# Covering the greasy face of a cupin domain

The site on this Cupin 2 conserved barrel domain-containing protein posed a problem of shape. Its strands presented a broad sheet of aliphatic and aromatic side chains, with loops and charged residues around the edge. Such a surface offers few hydrogen bonds to fix a partner's position, so a binder has to cover it with side chains that fit.

Target sequence: MQGGWFVGDFQPTAFKTKKFEVGYKIHKKGELWPKHYHRKAIEINCLVKGKMRLNQTTLKEGDIFVIEPGEAARPKFLEECCLIVIKVPSRPKDKYAVV

Starting design, a three-helix minibinder of 68 residues: SLSKEFKEIFKKIAKDFKKNIKVESKVVEEFLKMLAPFIENLDEDESKKELVKSIIKILKAFKEVLKS

All structures and effects on binding here were computed, not measured, and may be mistaken. Each variant was made from the best design so far and compared with it.

## I21W and L35W

Two binder residues became tryptophan: Ile21, in the loop after helix 1, which touched target Ile26 and Cys82, and Leu35, in helix 2, which touched target Val22. The variant was expected to bind about as well as the start and was not kept. Trp21 additionally reached target Tyr24, Val48 and Ile84, and Trp35 added target Phe20 and Ile86. Wider coverage brought no net benefit, though opposing effects could have cancelled.

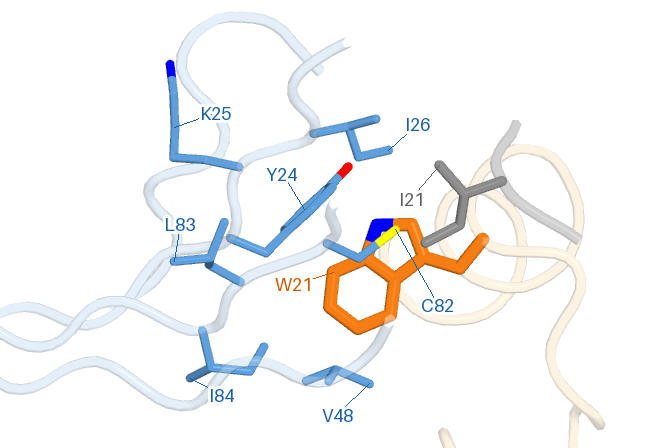
I21W near target Tyr24, Ile26, Val48, Cys82 and Ile84, with the old side chain gray, the new one orange and target residues blue. The close-ups each come from a single predicted structure, whose polar contacts are dashed; the description keeps to bonds found in a majority of the models.

## L2M

Leu2, at the binder's N-terminus, only grazed target Phe15. Methionine there left predicted binding essentially unchanged and was not adopted. Met2 made no lasting contact with the target, so the position probably contributed little.

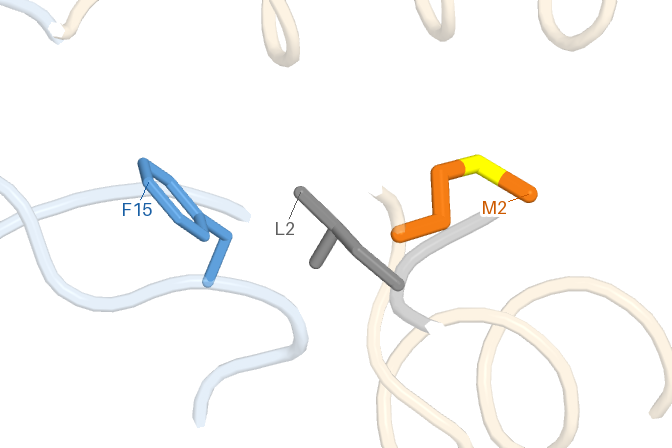
L2M beside target Phe15.

## I9V and L42Q

This variant shortened binder Ile9, which lay against target Ala14 from helix 1, and put glutamine in place of Leu42, which rested on target Phe20 from the loop after helix 2. It was expected to be a far weaker binder and was dropped. No reliable pose emerged. Both changes removed nonpolar surface, and either could have been responsible.

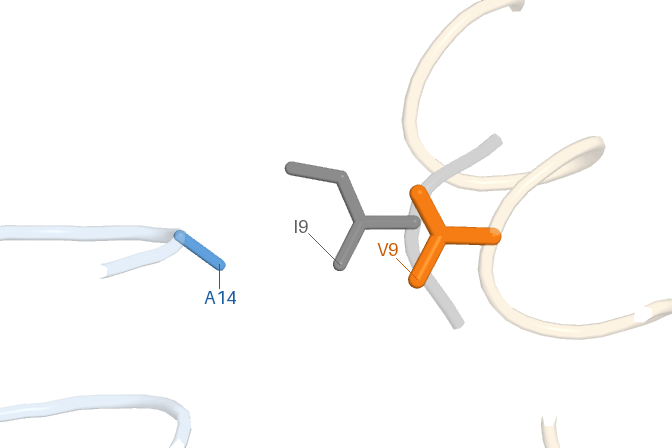
I9V by target Ala14, overlaid on the earlier design's pose.

## I21F

Binder Ile21, in contact with target Ile26 and Cys82, became phenylalanine. The result was expected to be a stronger binder and became the best design so far. Phe21 touched the same two residues, while binder Ile13 gained a contact with target Met1. A flat ring may have covered this patch more snugly than a branched chain, although the contacts alone did not explain the gain.

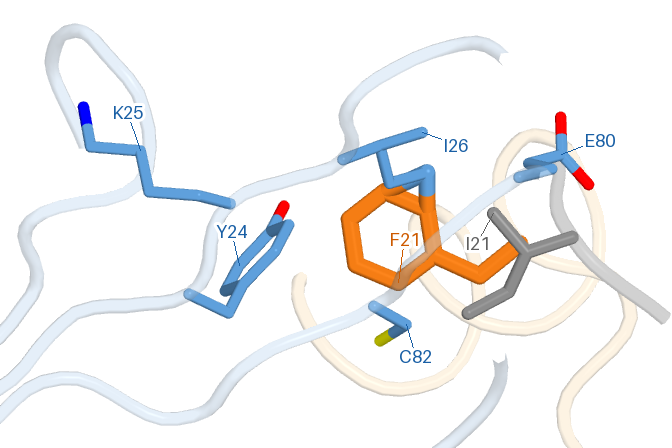
I21F among target Tyr24, Lys25, Ile26, Glu80 and Cys82.

## I9M and L35G

Methionine replaced binder Ile9, next to target Ala14, and glycine replaced Leu35, next to target Val22. Much weaker binding was predicted, and the pair was discarded. The complex could not be modelled with confidence. Glycine removes a packing side chain and tends to destabilize helices, making it a plausible cause, but the two effects were not separated.

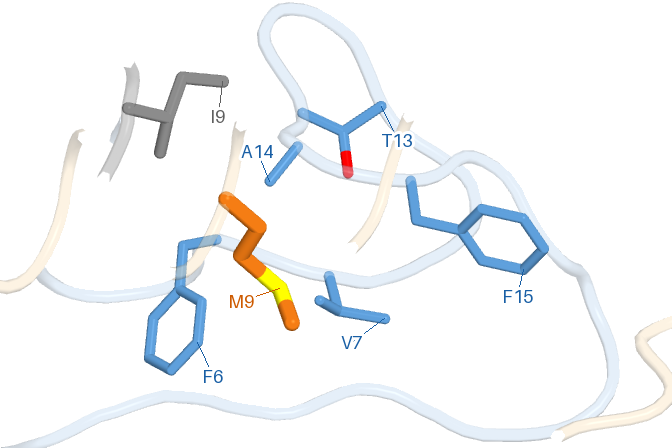
I9M near target Phe6, Ala14 and Phe15, placed on the earlier design's pose.

## D43M and F62Y

Binder Asp43, a loop residue that brushed target Lys19, became methionine. Phe62, which lay on target Val48 and Ile84 from helix 3, became tyrosine. This variant was expected to be a much weaker binder and was set aside. Its placement on the target was uncertain. Burying a hydroxyl among nonpolar side chains could have been costly, as could losing an aspartate just before helix 3.

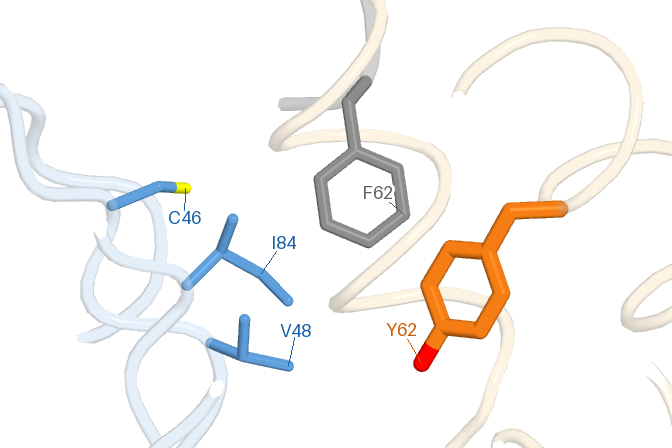
F62Y with target Cys46, Val48 and Ile84, shown on the earlier design's pose.

## L51Y

In helix 3, binder Leu51 sat among target Lys19, Phe20 and Val88. With tyrosine there, the design was expected to be a weaker binder, so leucine stayed. Tyr51 retained only Lys19, and binder Glu46 lost its backbone hydrogen bond to that lysine. The long, rigid ring apparently did not fit the recess that leucine filled.

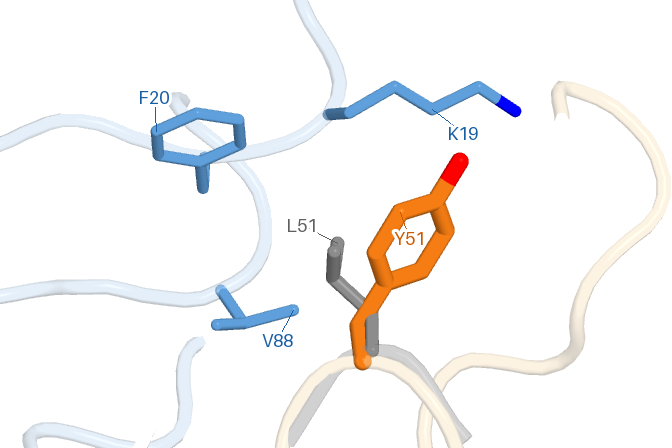
L51Y next to target Lys19, Phe20 and Val88.

## L35S

Serine alone replaced binder Leu35, the helix 2 residue against target Val22. The prediction was for a far weaker binder, and the change was rejected. There was no dependable pose to inspect. A small polar residue probably left nonpolar surface uncovered, which also suggested that glycine here could have accounted for the earlier loss.

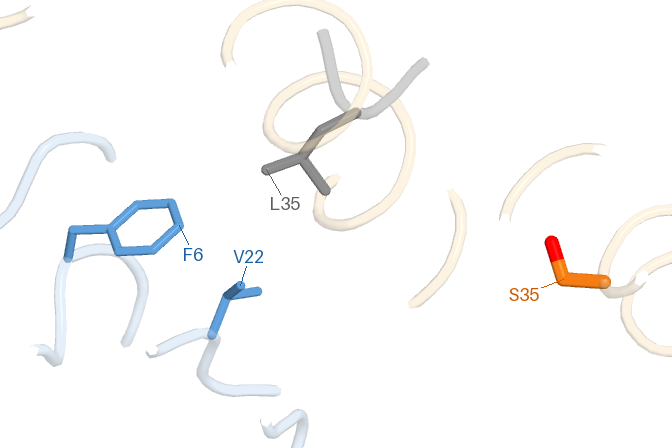
L35S near target Phe6 and Val22, superimposed on the earlier design's pose.

## L35T

Threonine was next tried in place of binder Leu35, over target Val22. It too was expected to give a much weaker binder and was not retained. Again no convincing pose was found, despite the extra methyl group. Since the tryptophan-containing variant had been tolerated, this position seemed to need hydrophobic bulk more than one exact shape.

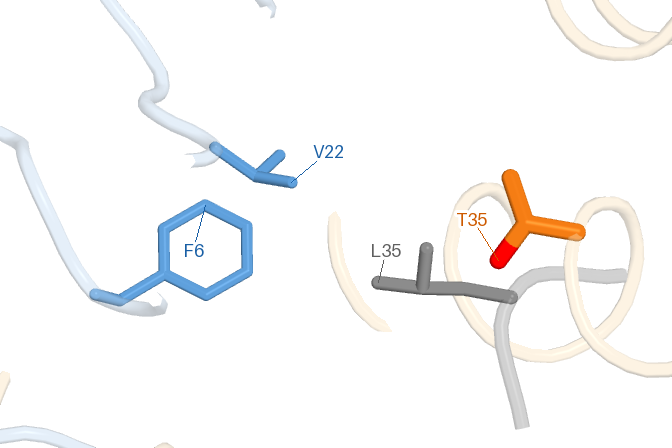
L35T near target Phe6 and Val22.

## F31W

Binder Phe31, in helix 2, contacted target Val22 and Ile84 and was enlarged to tryptophan. Predicted binding fell sharply, and phenylalanine was kept. The variant had no trustworthy pose. The likeliest explanation was crowding, with too little room for an indole between the helix and the sheet.

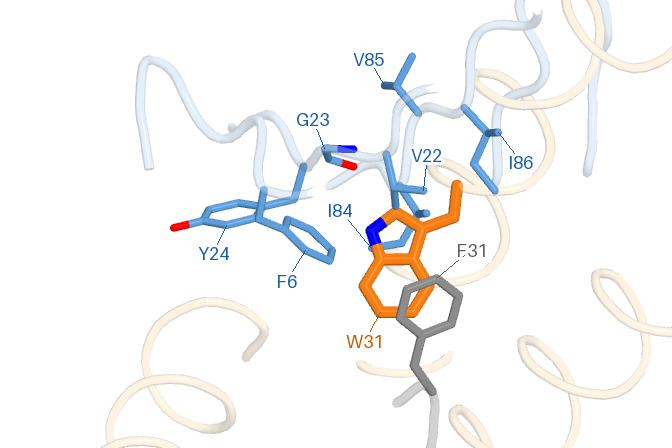
F31W among target Phe6, Val22, Tyr24, Ile84 and Ile86, laid onto the earlier design's pose.

## D16S

Binder Asp16, in helix 1, formed a hydrogen bond with target Tyr24. The serine variant was expected to be neither a stronger nor a weaker binder and was not carried forward. Ser16 made the hydrogen bond too, suggesting that the tyrosine did not need a charged partner.

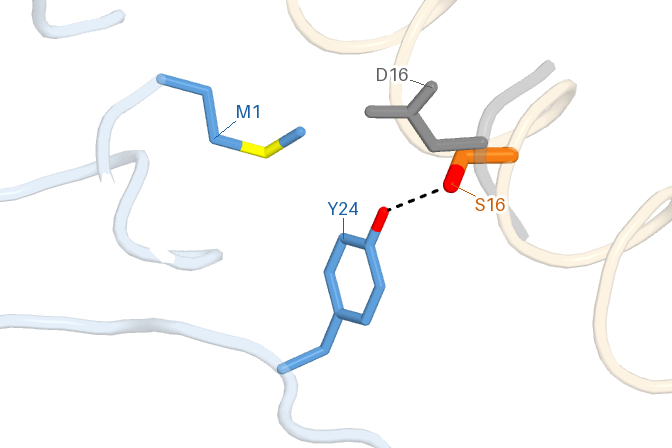
D16S with target Met1 and Tyr24.

## F21K and E46D

Lysine replaced binder Phe21, on target Ile26 and Cys82, and aspartate replaced loop residue Glu46, which had a backbone hydrogen bond to target Lys19. Together they were expected to make a far weaker binder and were abandoned. No pose could be assigned confidently. A charge on the patch that had suited phenylalanine was the more obvious suspect, but E46D was never tested alone.

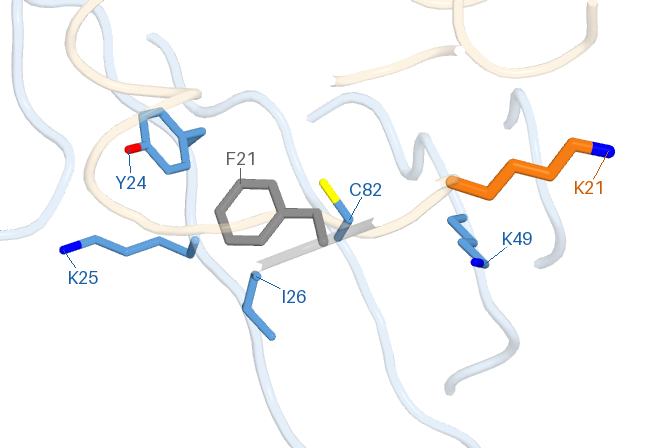
F21K near target Tyr24, Ile26, Lys49 and Cys82, set on the earlier design's pose.

## I56M and L66I

Both changes fell in binder helix 3, where Ile56 touched target Ile44 and Leu66 touched target Val48. A stronger binder was predicted, and this variant became the best design so far. Met56 lay on target Ile64 instead, while Ile66 kept Val48 and added target Glu61 and Gly62. Binder Val52 lost target Ile44, and binder Leu59 lost target Cys46. The helix may have settled more favorably toward that edge of the site, but neither change could be credited alone.

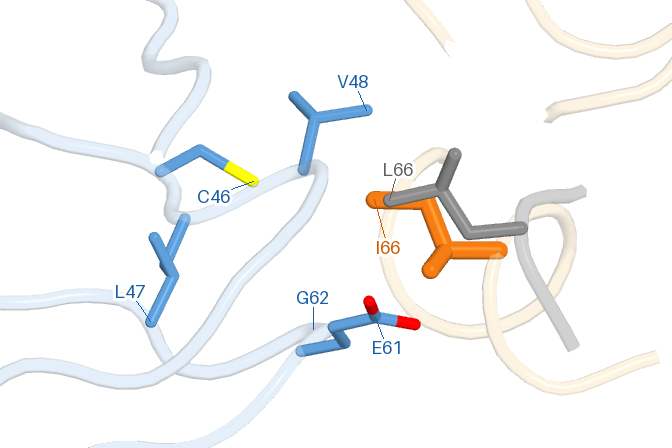
L66I beside target Val48, Glu61 and Gly62.

## F17M

Binder Phe17, in helix 1, lay against target Tyr24 and Ile84 and was changed to methionine. This design was expected to be a stronger binder and took over as the best design so far. Met17 kept Tyr24 and exchanged Ile84 for target Phe6. Binder Val23 gained target Val48 and Cys82, though a few contacts elsewhere disappeared. The slimmer, flexible chain may have let the neighboring loop approach the sheet more closely.

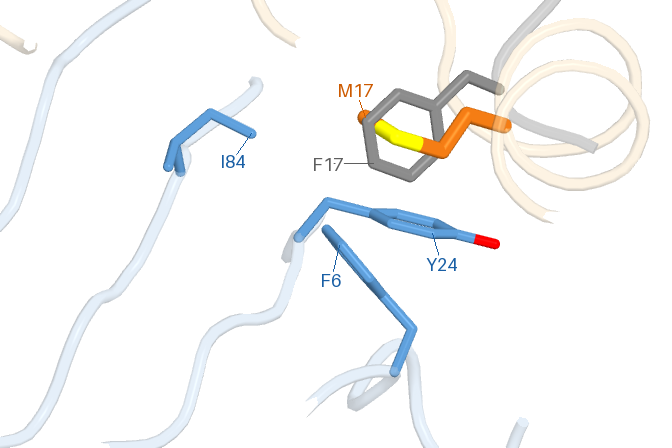
F17M with target Phe6, Tyr24 and Ile84, the old binder laid onto the new pose.

## N20K and F38I

Binder Asn20, which touched target Tyr24 from the end of helix 1, became lysine, and Phe38, on target Phe20 from helix 2, became isoleucine. The pair was expected to be a weaker binder and was not kept. Lys20 had no steady target contact, while Ile38 still met Phe20. Binder Met17 lost target Phe6, and binder Phe21 lost target Ile84. Either the missing asparagine contact or the loss of ring-to-ring packing could have mattered.

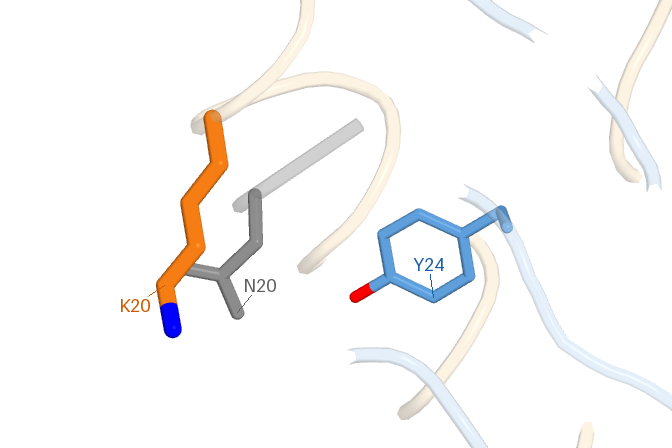
N20K beside target Tyr24.

## L42Y and E46K

In the loop before helix 3, tyrosine replaced binder Leu42, on target Lys19 and Phe20, and lysine replaced Glu46, the backbone hydrogen-bond partner of target Lys19. Weaker binding was predicted, so both were left out. Tyr42 preserved leucine's contacts, but Lys46 no longer engaged the target, and helix 1 contacts shifted. Repulsion between the two lysines was a reasonable guess, although the tyrosine could not be cleared.

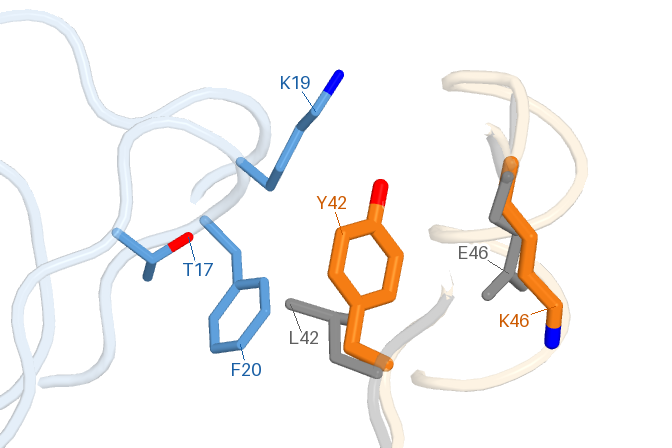
L42Y and E46K with target Thr17, Lys19 and Phe20.

## N20K and K60R

Lysine again replaced binder Asn20, next to target Tyr24, this time with arginine for Lys60, which barely reached target Ile64 from helix 3. The variant was expected to be a comparable binder and was not adopted. Lys20 only skimmed target Ile26, and Arg60 stayed as marginal as its predecessor. This pointed to F38I as the likelier cause of the earlier weakening, unless arginine had masked a cost of N20K.

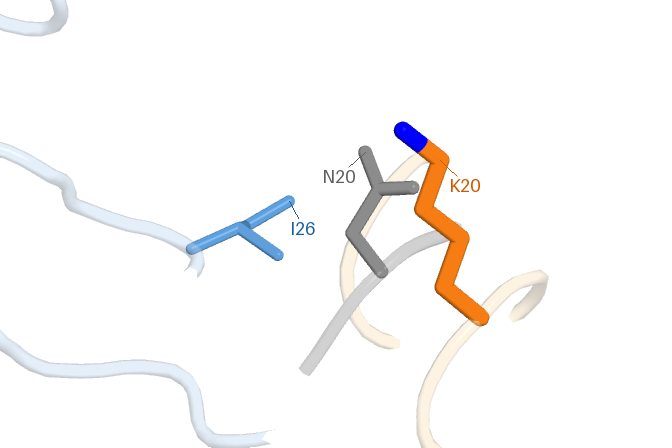
N20K near target Ile26, with the old binder placed on the new pose.

## The resulting design

The best design overall carried F17M, I21F, I56M and L66I. It was expected to be a far stronger binder than the start, and its interface was modelled with confidence.

Final sequence: SLSKEFKEIFKKIAKDMKKNFKVESKVVEEFLKMLAPFIENLDEDESKKELVKSIMKILKAFKEVIKS

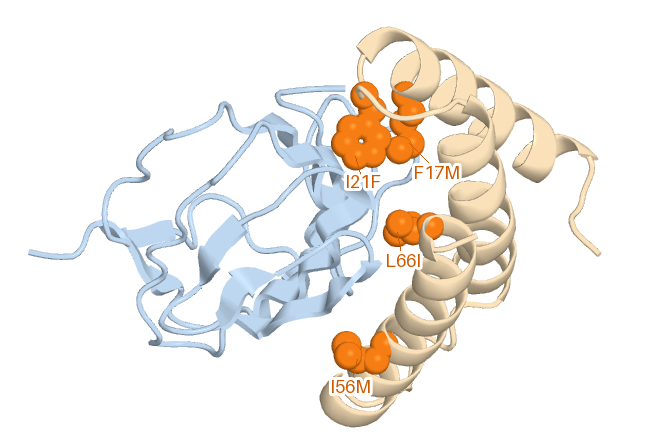
The whole final complex, with the target pale blue, the binder pale orange and side chains that differ from the start as orange spheres.

## What the predictions favored

The predictions favored closely fitted hydrophobic side chains across the sheet. In the binder, that meant phenylalanine at 31 over target Val22 and Ile84, a bulky nonpolar residue at 35 over Val22, and leucine at 51 against Lys19, Phe20 and Val88. Phe21 suited the patch around target Ile26 and Cys82, and flexible Met17 suited target Phe6 and Tyr24. Met56 and Ile66 were favored as a pair, reaching target Ile64, Val48, Glu61 and Gly62. Binder Ile9, Phe38, Leu42 and Phe62 also seemed worth preserving, though they were changed only in combinations.

Polar contacts lay around this core. Target Tyr24 accepted aspartate or serine from binder position 16, and target Lys19 made backbone hydrogen bonds with binder Glu44 and Glu46. Binder Lys22 and Lys63 formed salt bridges with target Glu80 and Asp63, respectively, whose value went untested.

The clearest things to avoid were small polar residues at binder position 35, tryptophan at 31 and tyrosine at 51. Lysine at 21 or 46 and tyrosine at 62 were also suspect, on evidence from paired changes. Added bulk did not reliably improve predicted binding, and the fit of each side chain appeared to matter more.